# Reshaping a Nanobody Against a Plasmid Stabilization Protein

The target is a plasmid stabilization protein. Proteins with this name typically belong to toxin–antitoxin systems, which help bacteria hold on to their plasmids. The binder is a nanobody, a single antibody domain that makes contact mainly through three loops: CDR1, CDR2 and CDR3.

Target sequence: MMAKTLIYQIKAEQDVEQAIDYYREKSKVLGNKFYHELMKSYGNISDHPAIGSNRFAYELNIPNLKTWALTDFPYIIFYIEKAEYIHIYRVLHSSRQIPSWMFES

Starting nanobody sequence: EVKLVESGGGLVQPGGSLRLSCAASGSTSGLDRMGWYRQTPGKQRDLVADISSGGSTFYGDSVKGRFTISRDNTKNTVYLQMNSLKPEDTAVYYCYGMVRLIAMYWGQGTQVTVSS

Structure prediction before any mutation:
Amino acid sequence: MMAKTLIYQIKAEQDVEQAIDYYREKSKVLGNKFYHELMKSYGNISDHPAIGSNRFAYELNIPNLKTWALTDFPYIIFYIEKAEYIHIYRVLHSSRQIPSWMFES
Amino acid sequence: EVKLVESGGGLVQPGGSLRLSCAASGSTSGLDRMGWYRQTPGKQRDLVADISSGGSTFYGDSVKGRFTISRDNTKNTVYLQMNSLKPEDTAVYYCYGMVRLIAMYWGQGTQVTVSS
């Protein structure tokens, strides 16, 4: 089965830029590692979107919301699988309080 | 909206070389990164290498020093020169393209087999 196209909200790309900039300021090695883990996660979500956690769907009352946590970084990718594509909504630090309005356009 | 077409896969002996190509067509304005993932049966896709429109590159640790990624922006085509190939490099190689603020797109994949 072919991996689905990912479509990102502008806020998701802004989240990623901020995270990459943060780790690059700490070191080039750490920035590269974060980039690799993020891109690996996007590939996995594209291939196997149903495996993500539905933990936040209940907490935020957002049906079909899935999350994928990065392995070595405290960041979580928030997404919803659609019929033809996967919609990436946010990429947020795991310690952040996440009210439902953050997913409203 | 972006179509990606890979070519150049095949069978090669250990120590040999292959060159993969991937051409993007369609709504390619803003196509800011292109590259390859690879996947072996039963395993997750892993990022092999990618390159920005400005020439900034990333290589996975297992291929660094052996693979070289390059890009022709006028043709919206990315190339992966794979040298010193090992049996562990056997995988389906998927081209990807990322249009910033819009989407990440996938090709259909091309098989690379490294075997004597």

Residues are numbered sequentially along each chain, so the nanobody numbers do not follow antibody conventions.

## The target site

The site combines three surfaces. One helix offers Ile10, Glu13 and Glu17, a mix of grease and negative charge. A second presents Asn32, Tyr35, His36, Met39 and Lys40, running on to Asp47. Between them lie a strand, Leu6 to Tyr8, and the loop leading into it.

In the starting design, binder Arg33, Asp50 and Phe58 meet target Tyr35. CDR3 covers the strand and the first helix: the backbones of Ile102 and Met104 hydrogen-bond to those of Tyr8 and Leu6, while Arg100 forms salt bridges with Glu13 and Glu17. Framework residues contact the end of the second helix.

Every structure and every effect on binding described here is computed, not measured; plausible as they may be, they remain predictions. Each design below is compared with the incumbent, the best design so far.

## CDR2 and CDR3 against the two helices

The first edit is Phe58Val, in CDR2. Phe58 rests against target Tyr35 and His36. Predicted affinity falls, and the incumbent stays. Val58 still meets His36 but no longer Tyr35, and two hydrogen bonds elsewhere disappear: Asp46 to His36, and Trp106 to the backbone of Lys4. Valine's smaller, non-aromatic side chain probably covers too little of this surface.

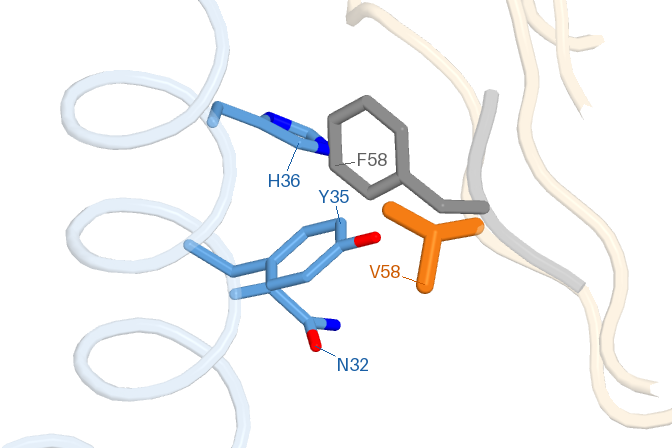
Close-up of Phe58Val near target Asn32, Tyr35 and His36, with the old side chain in gray, the new one in orange and target residues in blue. The close-ups each come from a single predicted structure, whose polar contacts are dashed; the discussion ignores those that don't recur across predictions.

The second design pairs two CDR3 edits, Leu101Phe and Ala103Phe. Leu101 lies against Ile10 and Glu13 and hydrogen-bonds to Glu13 through its backbone; Ala103 sits on Ile7. Predicted affinity falls sharply, so neither edit is kept. The model gives no reliable placement for either phenylalanine. Two added rings may be too bulky together, but the pair cannot show which one matters.

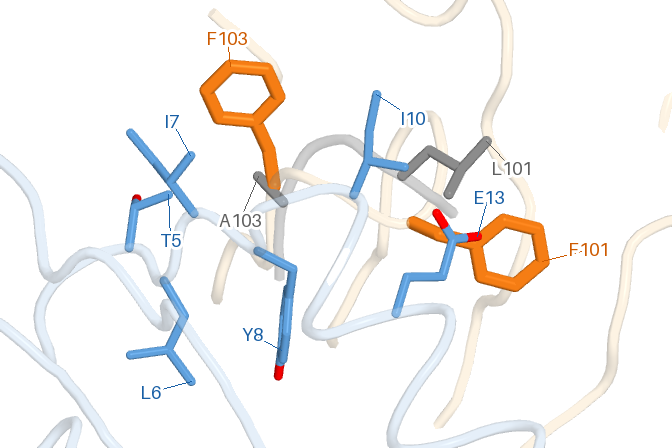
Close-up of Leu101Phe and Ala103Phe near target Thr5, Leu6, Ile7, Tyr8, Ile10 and Glu13.

Next comes Ile102Phe, between those two positions. Ile102 holds Tyr8 through a backbone-to-backbone hydrogen bond. Predicted affinity rises, and Phe102 joins the incumbent. The same backbone bond remains, so the listed contacts do not explain the gain.

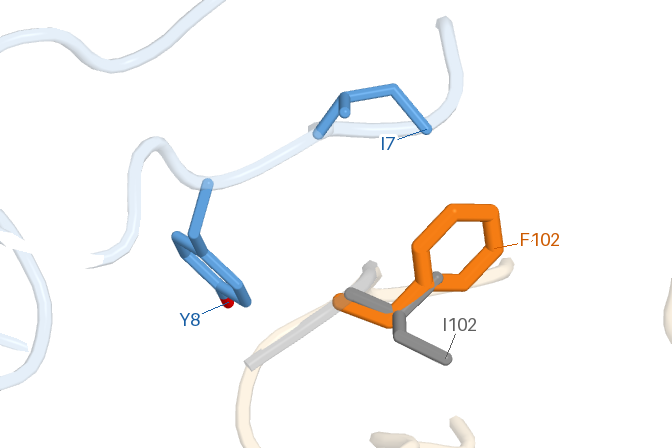
Close-up of Ile102Phe near target Ile7 and Tyr8.

Position 58 returns with Phe58Tyr, which keeps the ring and adds a hydroxyl. As before, Phe58 touches Tyr35 and His36. This time there is a steep drop in predicted affinity, and Phe58 stays. Tyr58 has no trustworthy pose here, so its contacts cannot account for the result.

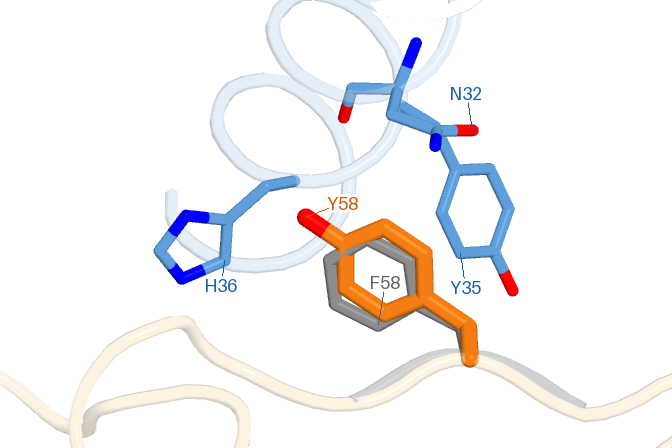
Close-up of Phe58Tyr, laid onto the earlier design's pose, near target Asn32, Tyr35 and His36.

Phe102Leu then swaps the new ring for a branched, greasy side chain. Phe102 contributes its backbone bond to Tyr8. Predicted affinity is essentially unchanged, and the incumbent keeps Phe102. Leu102 makes the same backbone bond, which suggests that an aromatic ring is not essential here.

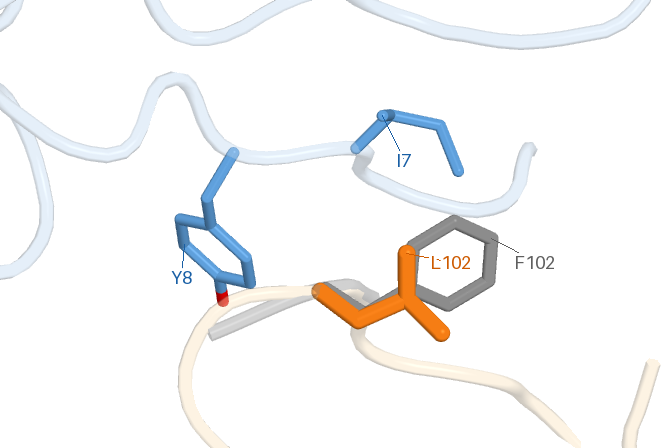
Close-up of Phe102Leu near target Ile7 and Tyr8.

## CDR1 and CDR2 alongside CDR3

The next design joins Arg33Ile in CDR1 to Phe102Tyr in CDR3. Arg33 hydrogen-bonds to Tyr35, and Phe102 bonds to Tyr8 through its backbone. Predicted affinity falls steeply, and both edits are dropped. Ile33 only grazes Tyr35, while Tyr102 rests on Tyr8 and Glu13 without the former backbone bond. Nearby, Asp46 loses its hydrogen bond to His36, and Leu47 comes away from Tyr35 and Met39. Isoleucine's nonpolar side chain cannot replace arginine's hydrogen bond, a likely part of the problem, though the two edits cannot be separated.

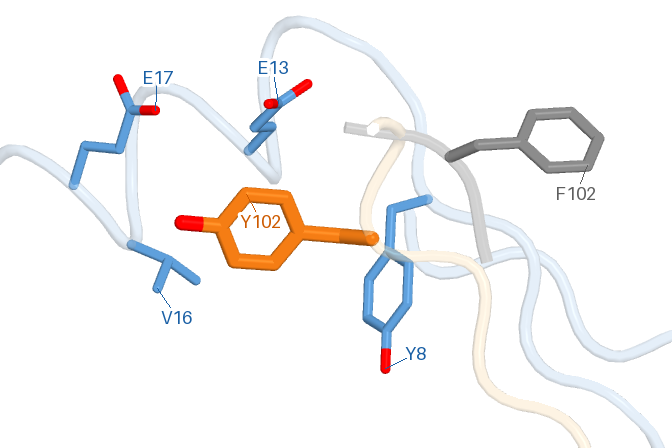
Close-up of Phe102Tyr, with the old binder laid onto the new pose, near target Tyr8, Glu13, Val16 and Glu17.

Leu101Tyr and Tyr105Leu arrive together. Leu101 touches Glu13 and bonds to it through its backbone; Tyr105 sits against Thr5. The outcome is a large fall in predicted affinity, leaving the incumbent as it was. Tyr101 makes only slight contact with Tyr8 and Glu13, its backbone bond is gone, and Arg100 loses its salt bridge with Glu17. Leu105 still covers Thr5. The added polarity at 101 may suit this patch poorly, but the loss belongs to the pair.

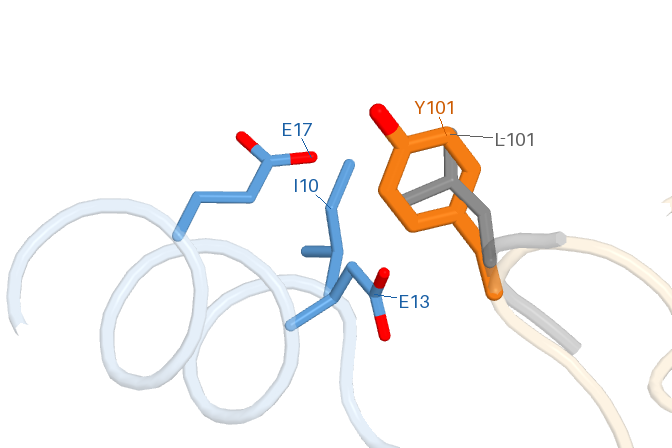
Close-up of Leu101Tyr near target Ile10, Glu13 and Glu17.

Another pair combines Phe58Tyr with Leu101Phe. Phe58 lies on Tyr35 and His36; Leu101 covers Glu13 and holds it through a backbone bond. Predicted affinity rises, and both edits enter the incumbent. Tyr58 now reaches Asn32 as well as Tyr35 and His36. Phe101 spreads over Ile10, Glu13 and Glu17 and keeps the backbone bond. The larger side chains plausibly cover more of both helices. Since Phe58Tyr fared badly without Phe101, the benefit seems to depend on the combination.

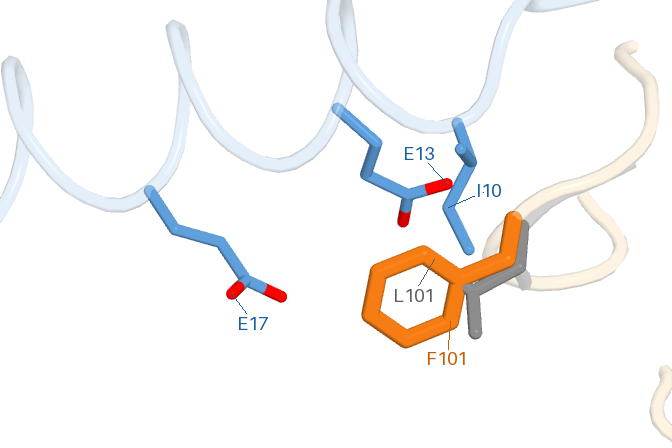
Close-up of Leu101Phe near target Ile10, Glu13 and Glu17.

## CDR3 along the target strand

Ala103Gly removes a single methyl group. Ala103 lightly brushes Thr5, Leu6, Ile7 and Tyr8. Predicted affinity drops sharply, so alanine stays. Gly103 still skims all of these but Thr5, while Phe101 loses Glu17, Met104 loses Tyr8 and Asp46 loses Lys40. Even this small reduction in size may unsettle the surrounding contacts.

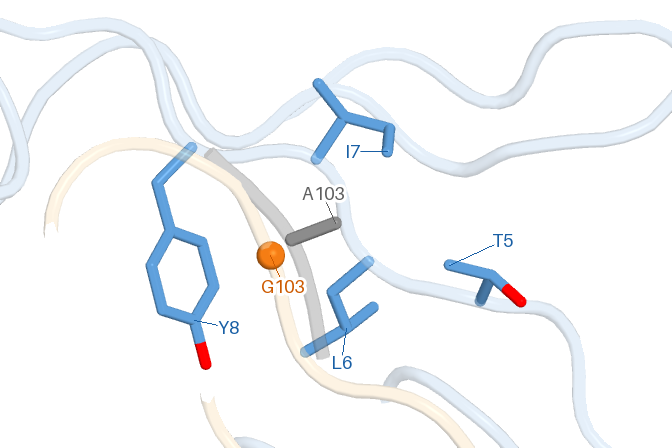
Close-up of Ala103Gly near target Thr5, Leu6, Ile7 and Tyr8.

Phe101Leu and Phe102Ile put two starting residues back into the incumbent. Phe101 covers Ile10, Glu13 and Glu17, with a backbone bond to Glu13; Phe102 has its backbone bond to Tyr8. Predicted affinity falls by a wide margin, and both phenylalanines remain. The backbone bonds survive, but Leu101 now covers only Glu13. Arg100 gains a salt bridge with Glu13 and Arg45 contacts Asp47, whereas Asp46 leaves Lys40 and Trp106 loses its bond to the Lys4 backbone. Leucine's smaller surface is a reasonable suspect, though the result is shared by both edits.

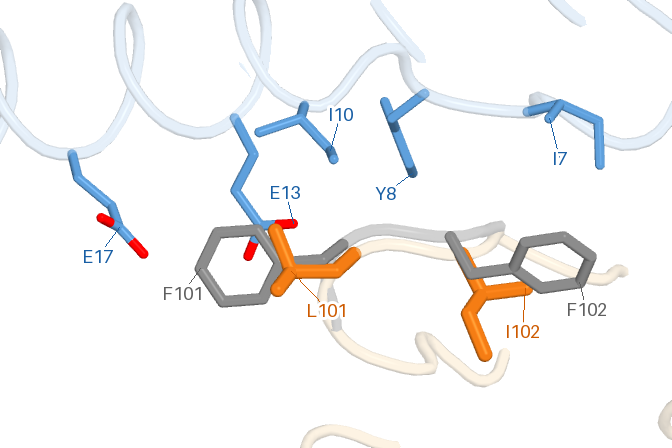
Close-up of Phe101Leu and Phe102Ile near target Ile7, Tyr8, Ile10, Glu13 and Glu17.

## Asp50 beside target Tyr35

Asp50Glu, in CDR2, keeps the negative charge on a longer side chain. Asp50 hydrogen-bonds to Tyr35 and rests against it. Predicted affinity falls sharply, and Asp50 is retained. Glu50 makes the same contacts, yet Asp46 loses both His36 and Lys40, and Leu47 loses Tyr35. New contacts from Arg45 to Asp47 and Met104 to Met39 do not make up for this. The extra length may disturb the neighbors.

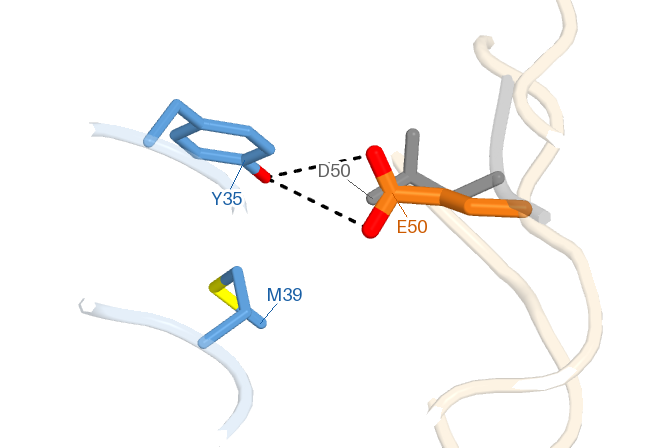
Close-up of Asp50Glu near target Tyr35 and Met39.

Asp50Asn does the reverse, nearly preserving size while removing the charge. The residue being replaced has the same bond and contact with Tyr35. Again the predicted affinity falls a long way, and the edit is discarded. No dependable pose emerges for Asn50. Losing the negative charge may matter, but no contacts are available to confirm it.

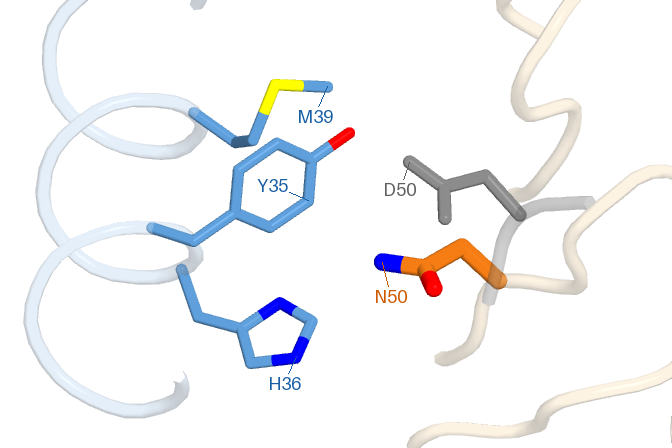
Close-up of Asp50Asn near target Tyr35, His36 and Met39.

## The flanks of CDR3, and CDR1 again

Tyr105Ala strips a large aromatic side chain down to a methyl group. Tyr105 covers Thr5. A large fall in predicted affinity follows, and Tyr105 stays. The model cannot place Ala105 convincingly; the likeliest cost is the lost bulk over Thr5.

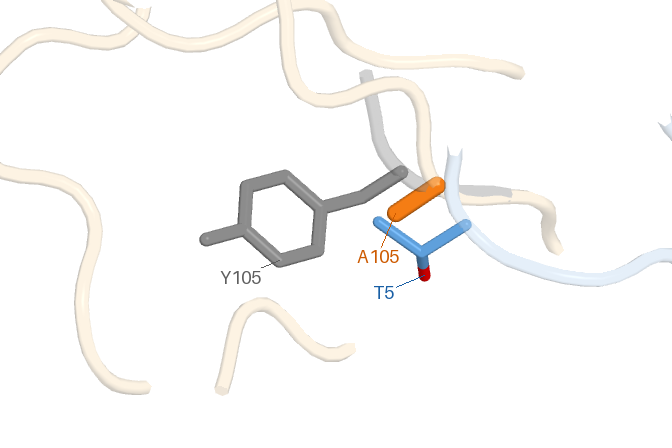
Close-up of Tyr105Ala near target Thr5.

Tyr96Glu and Ala103Leu come as a pair. Tyr96 lies against Met39, and Ala103 brushes the strand from Thr5 to Tyr8. Predicted affinity falls heavily, and neither is carried forward. Neither new residue has a clear position. A charged glutamate is a poor match for greasy Met39, but leucine's added bulk could also contribute.

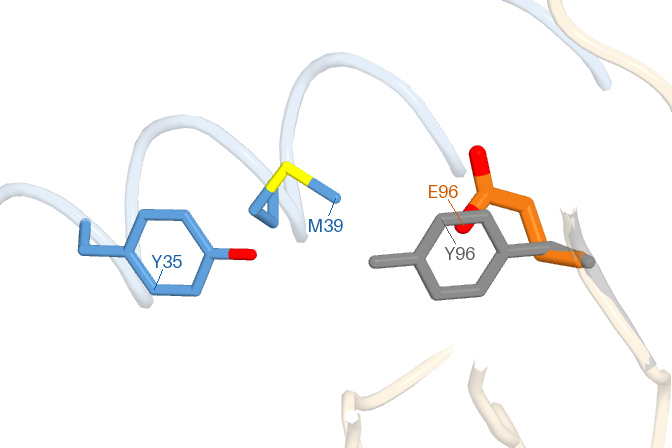
Close-up of Tyr96Glu, laid onto the earlier design's pose, near target Tyr35 and Met39.

Arg33Lys exchanges one positively charged side chain for another. Arg33 hydrogen-bonds to Tyr35. Predicted affinity rises, and Lys33 joins the incumbent. Lys33 keeps that hydrogen bond, which fits the retained charge and polarity but does not explain the improvement.

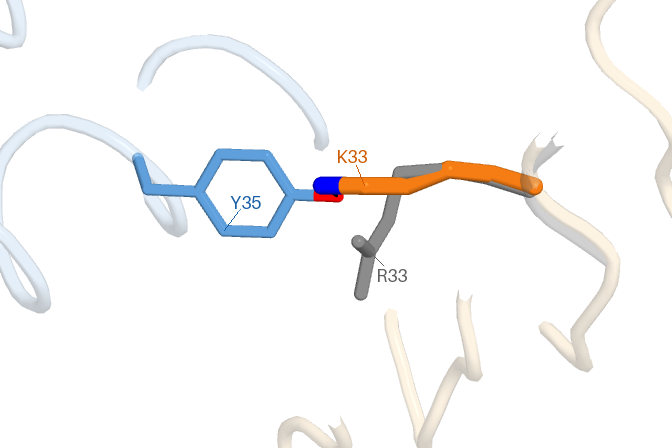
Close-up of Arg33Lys near target Tyr35.

Phe101Pro replaces the ring that spans Ile10, Glu13 and Glu17, at a position whose backbone also bonds to Glu13. Predicted affinity plunges, and Phe101 stays. Pro101 lacks a credible pose; giving up the large aromatic surface is a likely reason.

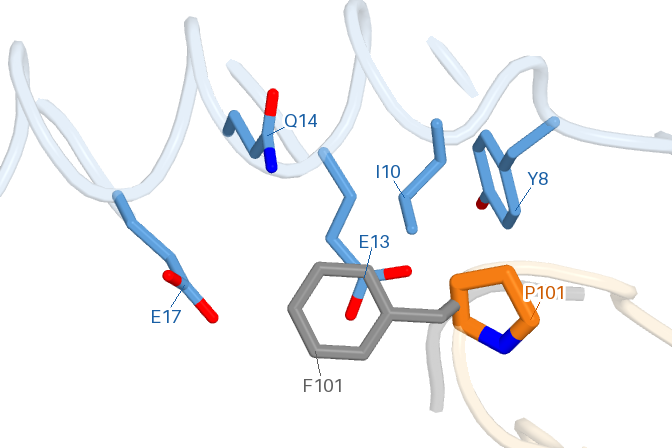
Close-up of Phe101Pro, laid onto the earlier design's pose, near target Tyr8, Ile10, Glu13, Gln14 and Glu17.

Tyr96Leu keeps a greasy side chain beside Met39 but removes the ring that Tyr96 rests there. Predicted affinity falls sharply, so the incumbent is unchanged. Leu96 scarcely meets Met39. Lys33 gains contact with Tyr35, Leu47 with His36 and Met104 with Met39, but Asp46 loses His36 and Lys40, and Tyr58 loses Asn32. Leucine's smaller, non-aromatic surface probably fills the space less well.

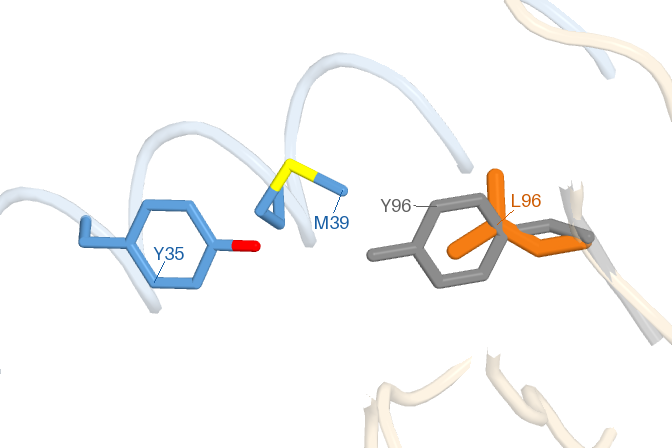
Close-up of Tyr96Leu near target Tyr35 and Met39.

The overall best design therefore carries Arg33Lys, Phe58Tyr, Leu101Phe and Ile102Phe, with a predicted affinity far above that of the starting nanobody.

Final nanobody sequence: EVKLVESGGGLVQPGGSLRLSCAASGSTSGLDKMGWYRQTPGKQRDLVADISSGGSTYYGDSVKGRFTISRDNTKNTVYLQMNSLKPEDTAVYYCYGMVRFFAMYWGQGTQVTVSS

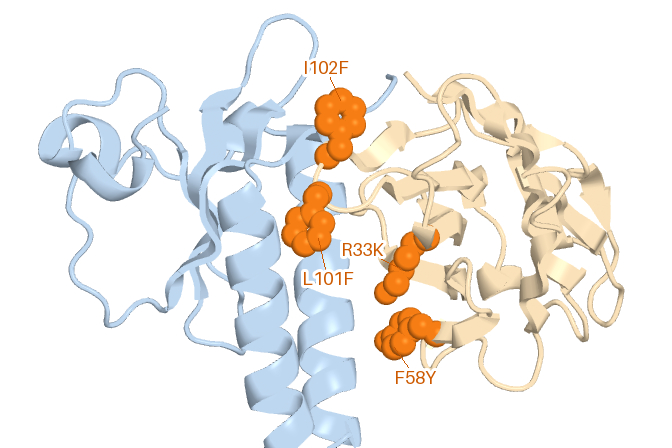
The whole final complex, with the target in pale blue, the binder in pale orange and the side chains that differ from the start shown as orange spheres.

## What this target wants from a binder

Around target Tyr35, the predictions favor a positively charged hydrogen-bonding residue at binder position 33, with lysine ahead of arginine, and aspartate at 50. Both a longer acid and a neutral amide do worse at 50. Position 58 needs an aromatic side chain. Tyrosine is favored there alongside Phe101, but not in the earlier background with Leu101.

Against Ile10, Glu13 and Glu17, a broad, nonpolar aromatic at 101 looks best when Tyr58 is present, and proline is a poor choice. At 102, phenylalanine improves on isoleucine and leucine matches it, so a large greasy side chain appears sufficient.

Position 103 favors alanine: glycine does worse alone, and larger residues appear only in pairs that fail. Tyrosine is favored at 96 beside Met39 and at 105 over Thr5; shrinking either one is costly. The salt bridges from Arg100 and the framework contacts look useful, but no edit tests them directly.

The broader lesson is to match size and charge closely, preserve CDR3's backbone bonds to the strand, and judge edits in context, since a side chain that fails in one background may help in another.